# Designing a minibinder against a bacterial Aha1-like domain

How does a small protein grip a surface that mixes exposed strand backbone, nonpolar patches and scattered charges? Burying polar groups costs them their water, so a binder has to offer partners in return. That is the problem posed by our target, a bacterial Activator of Hsp90 ATPase homologue 1/2-like C-terminal domain-containing protein. All structures and changes in binding here are computed predictions, not measurements.

The target sequence: MNQPSPAHELLVRKNITVAASPERAFEVFAREMGSWWPLPTHHIGAAEAVDVVVEPFAGGRWFERGADGIECDWGGVIAWEPPHRLLLAWELDAEWKHDPSVRSEVEVRFVPEGGGTRVELEHRKLSVFGERAAELRGILDSPGGWGGMLQEFAAKAR

The starting binder, of 91 residues: SFYELVSKLYEKHPSLLGLFNLEFFKGKNGLAFRLSAKKPFESEEERDKKGDELYKAVLEEFKDEDVIIILSPIEDEDGKYFAKVAVYPNR

Predicted structure:
């Protein structure tokens, strides 16, 4: 956390402590994302979303899968560094549609802390949303965004 | 109870807690609360320091409780630095 952020960067940050080890926290966050992501209300495909997948390697895909078997991309994996770091490309625009040119970054770090793990999430480069960047930061910072989602993650990360 | 533990936070850290507004609210699994900065901090460094101090104080006081504690360092659209800590019952 002591690496300086660029001046004036618009971002969302959340720090949360979970009882699980860094290995377990990473596993739940990245490999079991479908078990905690609120898919009924947070998906982009036409069909009911039944899973979300983060492919376990740099350059991999980040996508949802619908009940109809159709996959809808959310973005990609920039860095896959278990158990301590995941860096994702978020490629959803302000209308929640996939657009590879509207690319922000979600970094998640898993830092040992006492008997558990401090999970540090940073969604940055939100300036890609242009005039709507502040609006999107507010939504992503809210209980309907990362705040509520990390609460669901923590409940699973035991 | 949450009320007793919050009271202890204020007893142990009066100057720190004086920087934050307390709000109780109904969360998904019962009574939750948040502590939100009353005013913007003068710098990102001060925001980080005070936010971390609050987070650690809450973590220590609630260490025997089954809770989820979330620290939100905030920079609003005007570039002002705030911090918030929320505590939710887990289940």
């Amino acid at each position: 956390m002591n690496q300086p952020s660029p001046a004036h960067e618009l971002l969302v940050r959340k720090n949360i402590t979970v009882a699980a080890s860094p290995e377990r926290a990473f596993e739940v966050f990245a490999r079991e994302m479908g078990s905690w992501w609120p898919l009924p209300t947070h998906h982009i495909g036409a069909a009911e979303a039944v899973d979300v997948v983060v492919e376990p390697f740099a350059g991999g895909r980040w996508f949802e899968r619908g009940a109809d078997g159709i996959e809808c991309d959310w973005g990609g994996v920039i860095a896959w560094e278990p158990p301590h770091r995941l860096l994702l490309a978020w490629e959803l625009d302000a209308e929640w549609k996939h657009d590879p040119s509207v690319r922000s970054e979600v970094e998640v770090r898993f830092v040992p802390e006492g008997g558990g793990t401090r999970v540090e999430l940073e969604h940055r480069k939100l300036s890609v949303f242009g005039e709507r960047a502040a609006e999107l930061r507010g939504i992503l910072d809210s209980p309907g965004g990362w705040g509520g989602m990390l609460q669901e993650f923590a409940a699973k990360a035991r | 109870s949450f009320y007793e533990l919050v009271s202890k936070l204020y007893e142990k850290h009066p100057s720190l807690l004086g920087l934050f507004n307390l709000e109780f609210f109904k969360g998904k699994n019962g009574l939750a609360f948040r502590l939100s900065a009353k005013k913007p901090f003068e710098s990102e460094e001060e925001r980080d320091k005070k936010g971390d101090e609050l987070y650690k104080a809450v973590l220590e006081e609630f260490k025997d409780e089954d809770v989820i504690i979330i620290l939100s360092p905030i920079e609003d659209e005007d570039g002002k630095y705030f911090a918030k800590v929320a505590v939710y019952p887990n289940r």

The binder's third strand pairs with the target's strand at N15, while its third helix reaches target R13, T17 and R118. Each step mutates the template, our best binder so far.

1. We begin in the third helix, with D to G at position 48 and D to T at position 52. D48 has no stable partner, while D52 forms a salt bridge with target R118. The variant is predicted to bind far worse and is dropped. It cannot be placed reliably on the target; glycine may loosen the helix, and losing the charges may add to the cost.

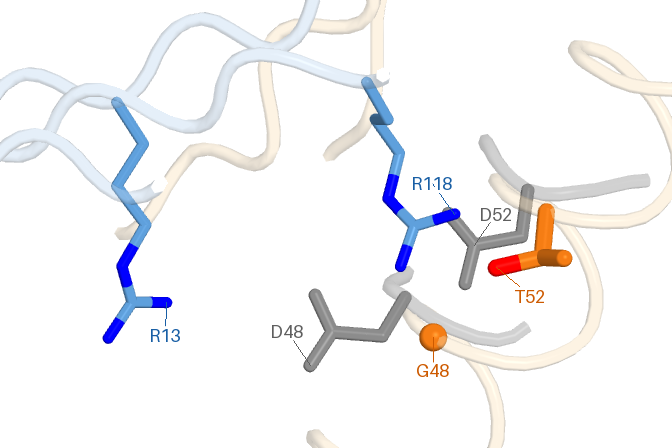
D to G at position 48 and D to T at position 52, near target R13 and R118, with old side chains gray, new ones orange and target residues blue. In every panel, a dashed line is a polar contact in that particular model; the discussion ignores those that don't recur across predictions.

2. Next comes I to L at position 69, in the third strand, where isoleucine only grazes target N15, I16 and T17. Predicted binding is essentially unchanged, so the template stays. Leucine grazes the same residues, suggesting that rearranging these carbons matters little.

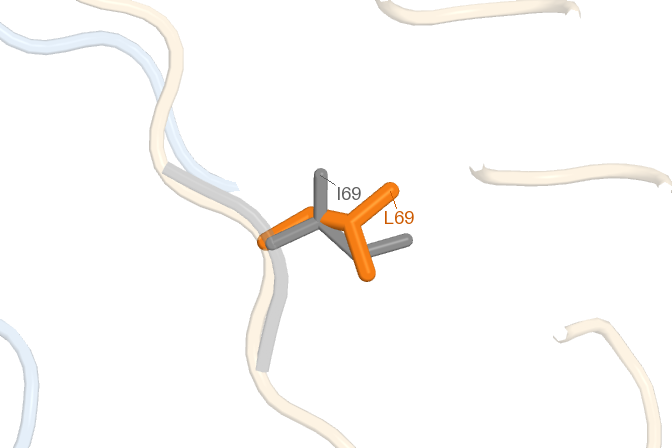
I to L at position 69, with no target residue near enough to show.

3. Farther along that strand is E to Q at position 75, where glutamate lightly brushes target E9 and R137. This is predicted to boost binding, and Q75 joins the template. Glutamine rests against target H8, and removing a negative charge near target E9 may also help.

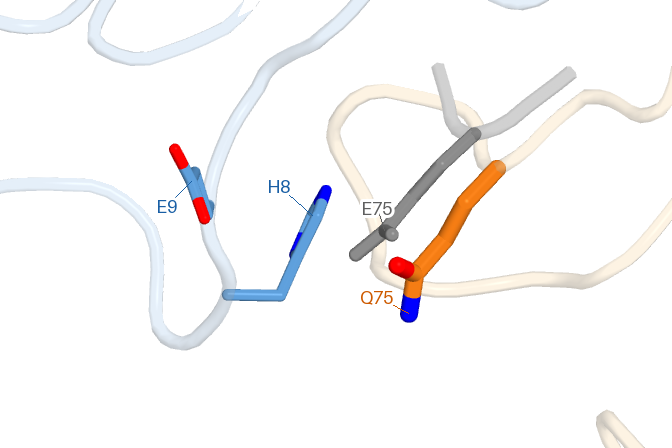
E to Q at position 75, with target H8 and E9.

4. Now we pair Y to L at position 55 with P to Y at position 73. From the third helix, Y55 lies against target I16 and R118 and hydrogen-bonds to T17; in the third strand, P73 leans on target R13. The pair is predicted to diminish binding and is discarded. Y73 adds hydrogen bonds to target N15 and the R13 backbone, but L55 merely skims target N15. The loss at 55 probably dominates, though neither mutation is isolated.

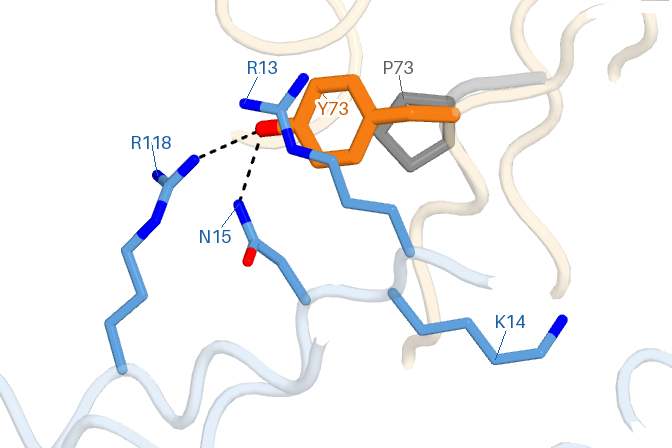
P to Y at position 73, with target R13, K14, N15 and R118.

5. Consider D to T at position 76, at the end of the third strand, whose backbone hydrogen-bonds to target H8. The design is predicted to bind worse, so D76 remains. No dependable bound structure emerges. Since the old contact uses the backbone, aspartate may act by setting the local shape.

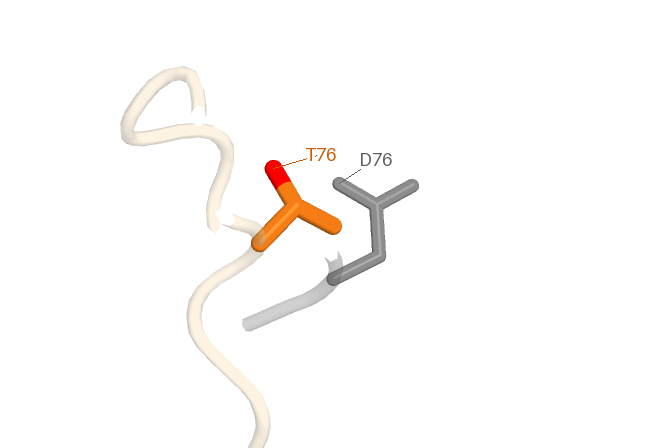
D to T at position 76, with no target residue within drawing range.

6. This step combines Y to I at position 55 and D to S at position 76. Y55 engages target I16, T17 and R118, and D76 bonds to target H8. The combination is predicted to diminish binding sharply, and the template stands. The modelled placement is uncertain, perhaps because two separate attachment points are disturbed together.

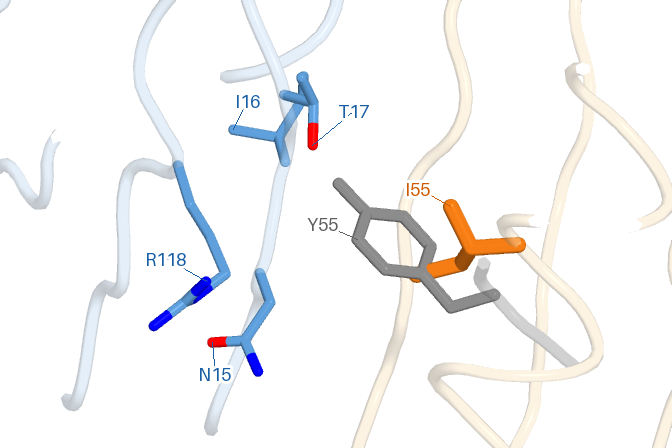
Y to I at position 55, with target N15, I16, T17 and R118.

7. Take I to Y at position 69 with Y to T at position 88. I69 skirts the target's strand, and Y88, in the fourth strand, rests on target Q151. Predicted to bind worse, this variant is set aside. Both new residues keep similar contacts, but binder Y55 loses its packing against target I16, hinting at a shifted fit.

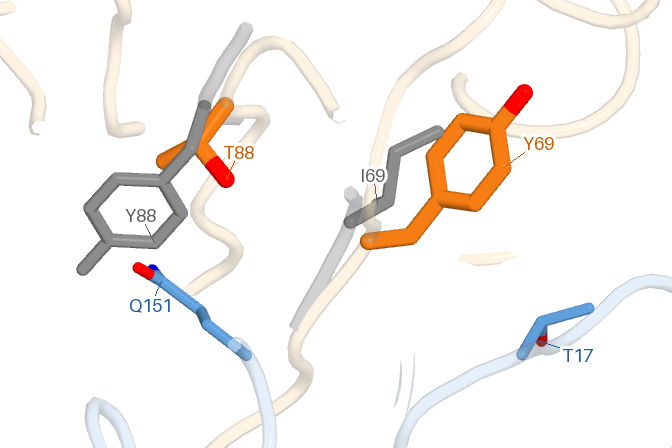
I to Y at position 69 and Y to T at position 88, with target T17 and Q151.

8. Here we have K to Q at position 28 and L to V at position 71. The loop residue K28 forms a salt bridge with target E152; L71 meets target N15 through both packing and backbone pairing. These mutations are predicted to diminish binding, and neither is kept. The pairing survives, but the bridge and packing disappear, as do some contacts of binder Y55 and D76. Any of these losses could contribute.

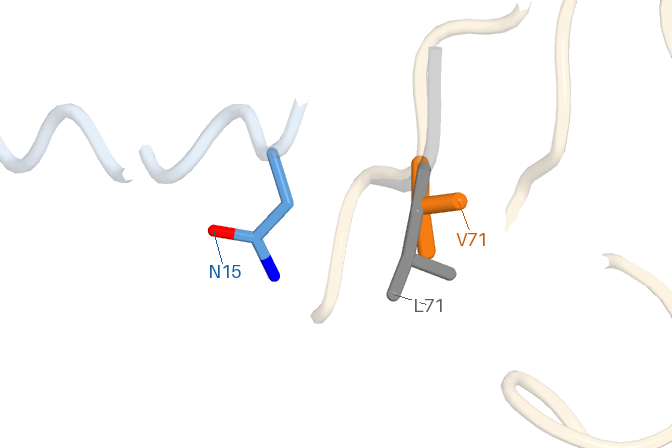
L to V at position 71, with target N15.

9. Then comes I to V at position 69, still in only glancing contact with target N15, I16 and T17. The valine design is predicted to bind better and becomes the template. Its contacts look the same and do not explain why. Possibly a smaller side chain that retains beta branching suits this strand.

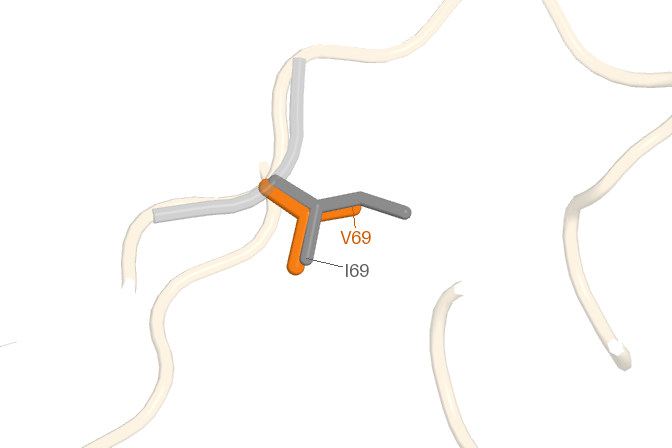
I to V at position 69, with no target residue close enough to appear.

10. We turn to Y to K at position 55 and E to W at position 77. Y55 contacts target I16 and T17. E77, in a loop, contacts target H8 and A134 and forms a salt bridge with R137. The result is predicted to bind much worse and is not retained. No trustworthy arrangement is found, plausibly because an aromatic anchor and a charge pair vanish together.

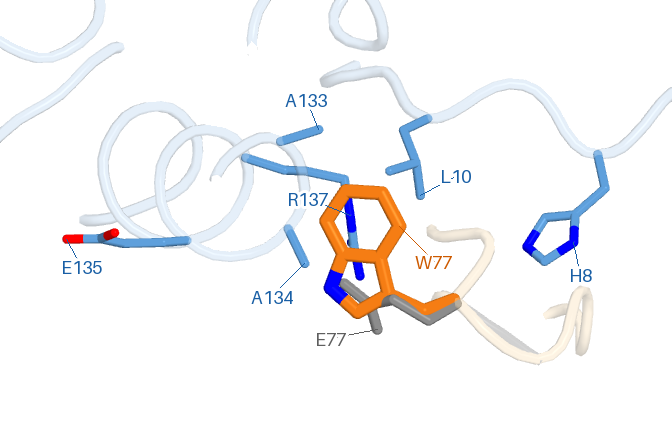
E to W at position 77, overlaid on the template's pose, with target H8, L10, A134 and R137.

11. The next mutations are K to N at position 56 and I to M at position 70. Helical K56 has no lasting target contact, while I70 sits against target K14 and I16. Together they are predicted to boost binding, and both carry forward. M70 additionally reaches target G147, N56 just brushes target E113, and the binder's Q75 backbone bonds to target R137. Methionine's flexible reach is a plausible cause, but it is not tested alone.

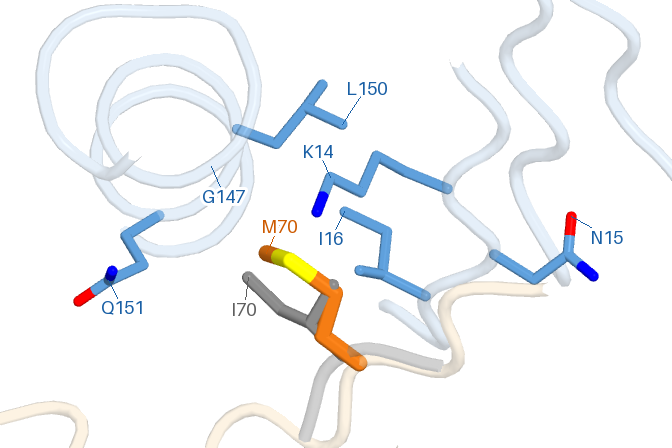
I to M at position 70, with target K14, I16, G147, L150 and Q151.

12. What about E to A at position 77? Glutamate now touches target A134 and bonds through its backbone to target H8. Alanine is predicted to diminish binding, so E77 stays. A77 scarcely reaches target R137, and binder D52 and D76 lose their links to target R118 and H8, respectively. The longer, acidic side chain may help seat this loop.

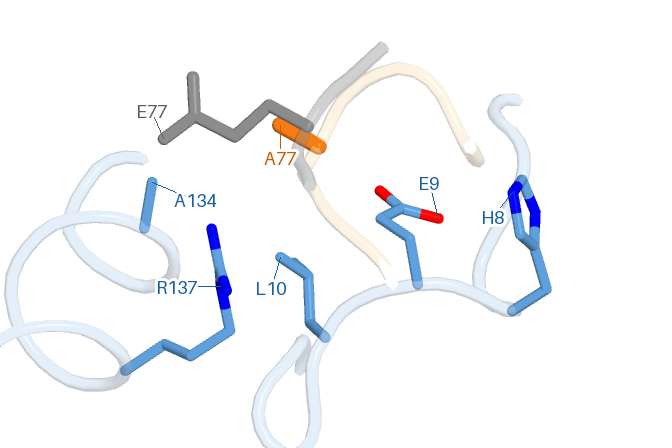
E to A at position 77, with target H8, A134 and R137.

13. Now come P to M at position 73 and Y to F at position 81. P73 rests on target R13; Y81, in the fourth strand, has no consistent partner. This design is predicted to bind better and takes over as template. F81 remains unengaged, while M73 pairs with the backbone of target R13, likely using the amide hydrogen that proline lacks. Binder E44 and D48 gain salt bridges to that arginine, although D52 and Y55 give up some contacts. The two mutations' shares are unresolved.

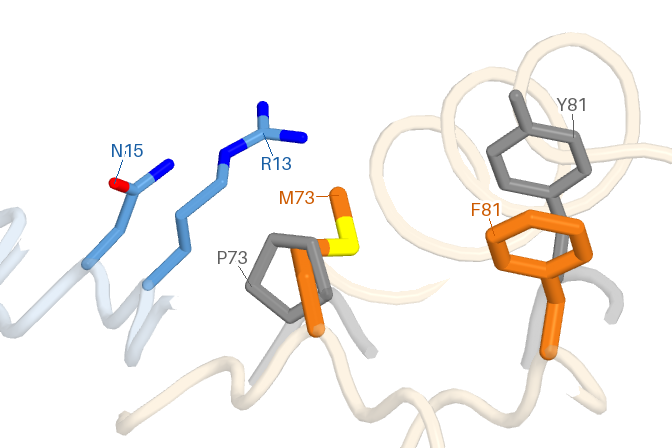
P to M at position 73 and Y to F at position 81, with target R13 and N15.

14. In the third helix we try E to W at position 44 and Y to K at position 55. E44 pairs with target R13, and Y55 contacts target N15, T17, E113 and R118. The changes are predicted to diminish binding and are left behind. W44 finds no stable partner, and K55 hydrogen-bonds to target N15 and T17. Those bonds apparently cannot offset the lost ring packing and salt bridge.

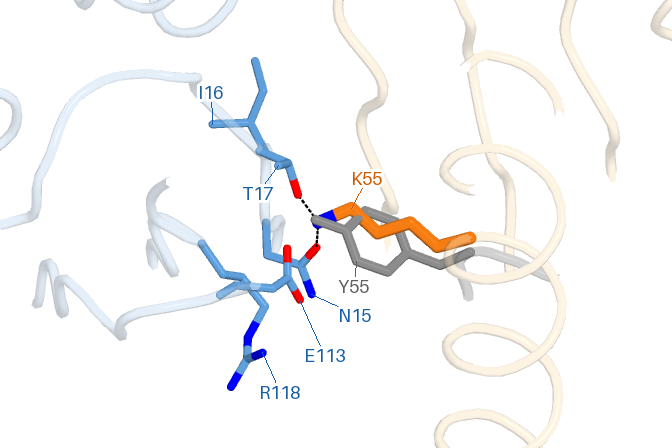
Y to K at position 55, with target N15, T17, E113 and R118.

15. In the third strand we try M to Y at position 73 and I to L at position 74. M73 lies against target R13 and pairs with its backbone; I74 grazes target R137 and D141. The pair is predicted to boost binding greatly and enters the template. Y73 keeps methionine's contacts and adds a hydrogen bond to target N15, while L74 stays peripheral. That bond may explain the gain, though leucine could contribute. Tyrosine makes it in step 4 too, where losing Y55 may mask its value.

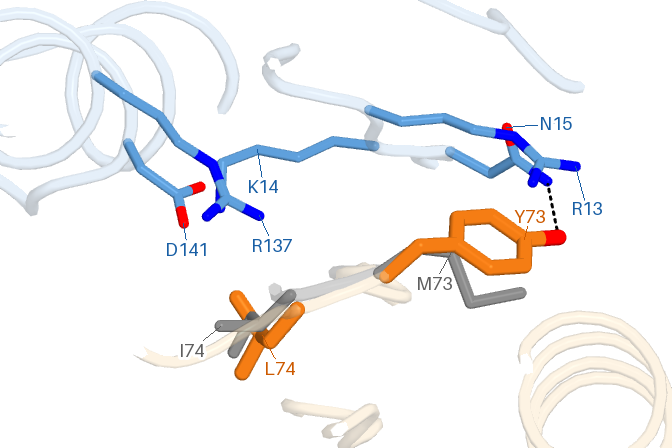
M to Y at position 73 and I to L at position 74, with target R13, N15, R137 and D141.

16. In the loops, we take K to N at position 28 and N to G at position 90. K28 bridges to target E152, and N90 hydrogen-bonds to target R158. The variant is predicted to bind about as well, leaving the template in place. Both interactions fade, while binder R91 settles against target A155. That may compensate, or these loop contacts may be worth little.

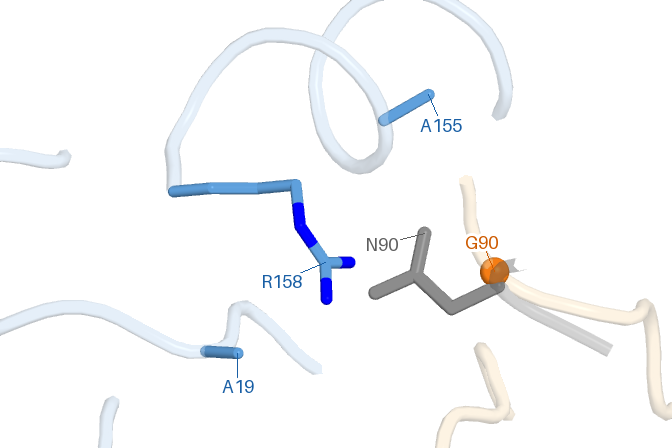
N to G at position 90, with target A19, A155 and R158.

The best design is the template from step 15, predicted to bind far better than the start. Its new residues are N56, V69, M70, Y73, L74, Q75 and F81.

Its sequence: SFYELVSKLYEKHPSLLGLFNLEFFKGKNGLAFRLSAKKPFESEEERDKKGDELYNAVLEEFKDEDVIVMLSYLQDEDGKFFAKVAVYPNR

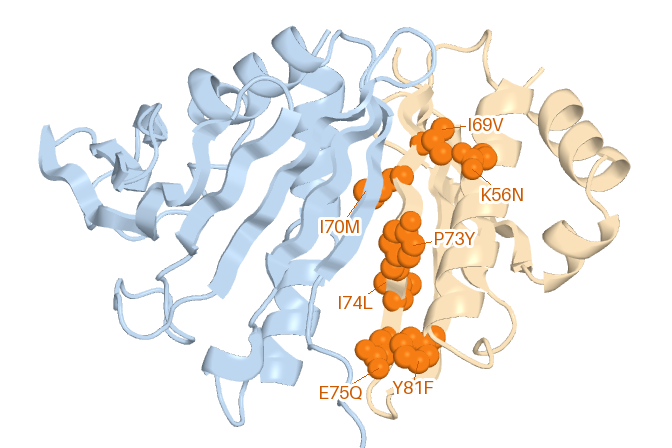
The final complex, with the target pale blue, the binder pale orange and side chains that differ from the start as orange spheres.

So what does this target want? The predictions favor a binder strand whose backbone at positions 69, 71 and 73 pairs with target T17, N15 and R13. Along it they favor compact valine at 69, nonpolar residues at 68 and 70 against target I16, tyrosine at 73 and neutral glutamine at 75. Support for M70 and Y73 comes only from paired mutations.

Around the strand, the favored designs keep tyrosine at 55 and 88, aspartate at 76, glutamate at 77 and an acidic helix residue facing target R13. The predictions argue against threonine at 76 and alanine at 77 and, on the evidence of combined mutations, against replacing Y55, putting glycine in the third helix, or leaving proline where the strand could donate a backbone hydrogen bond.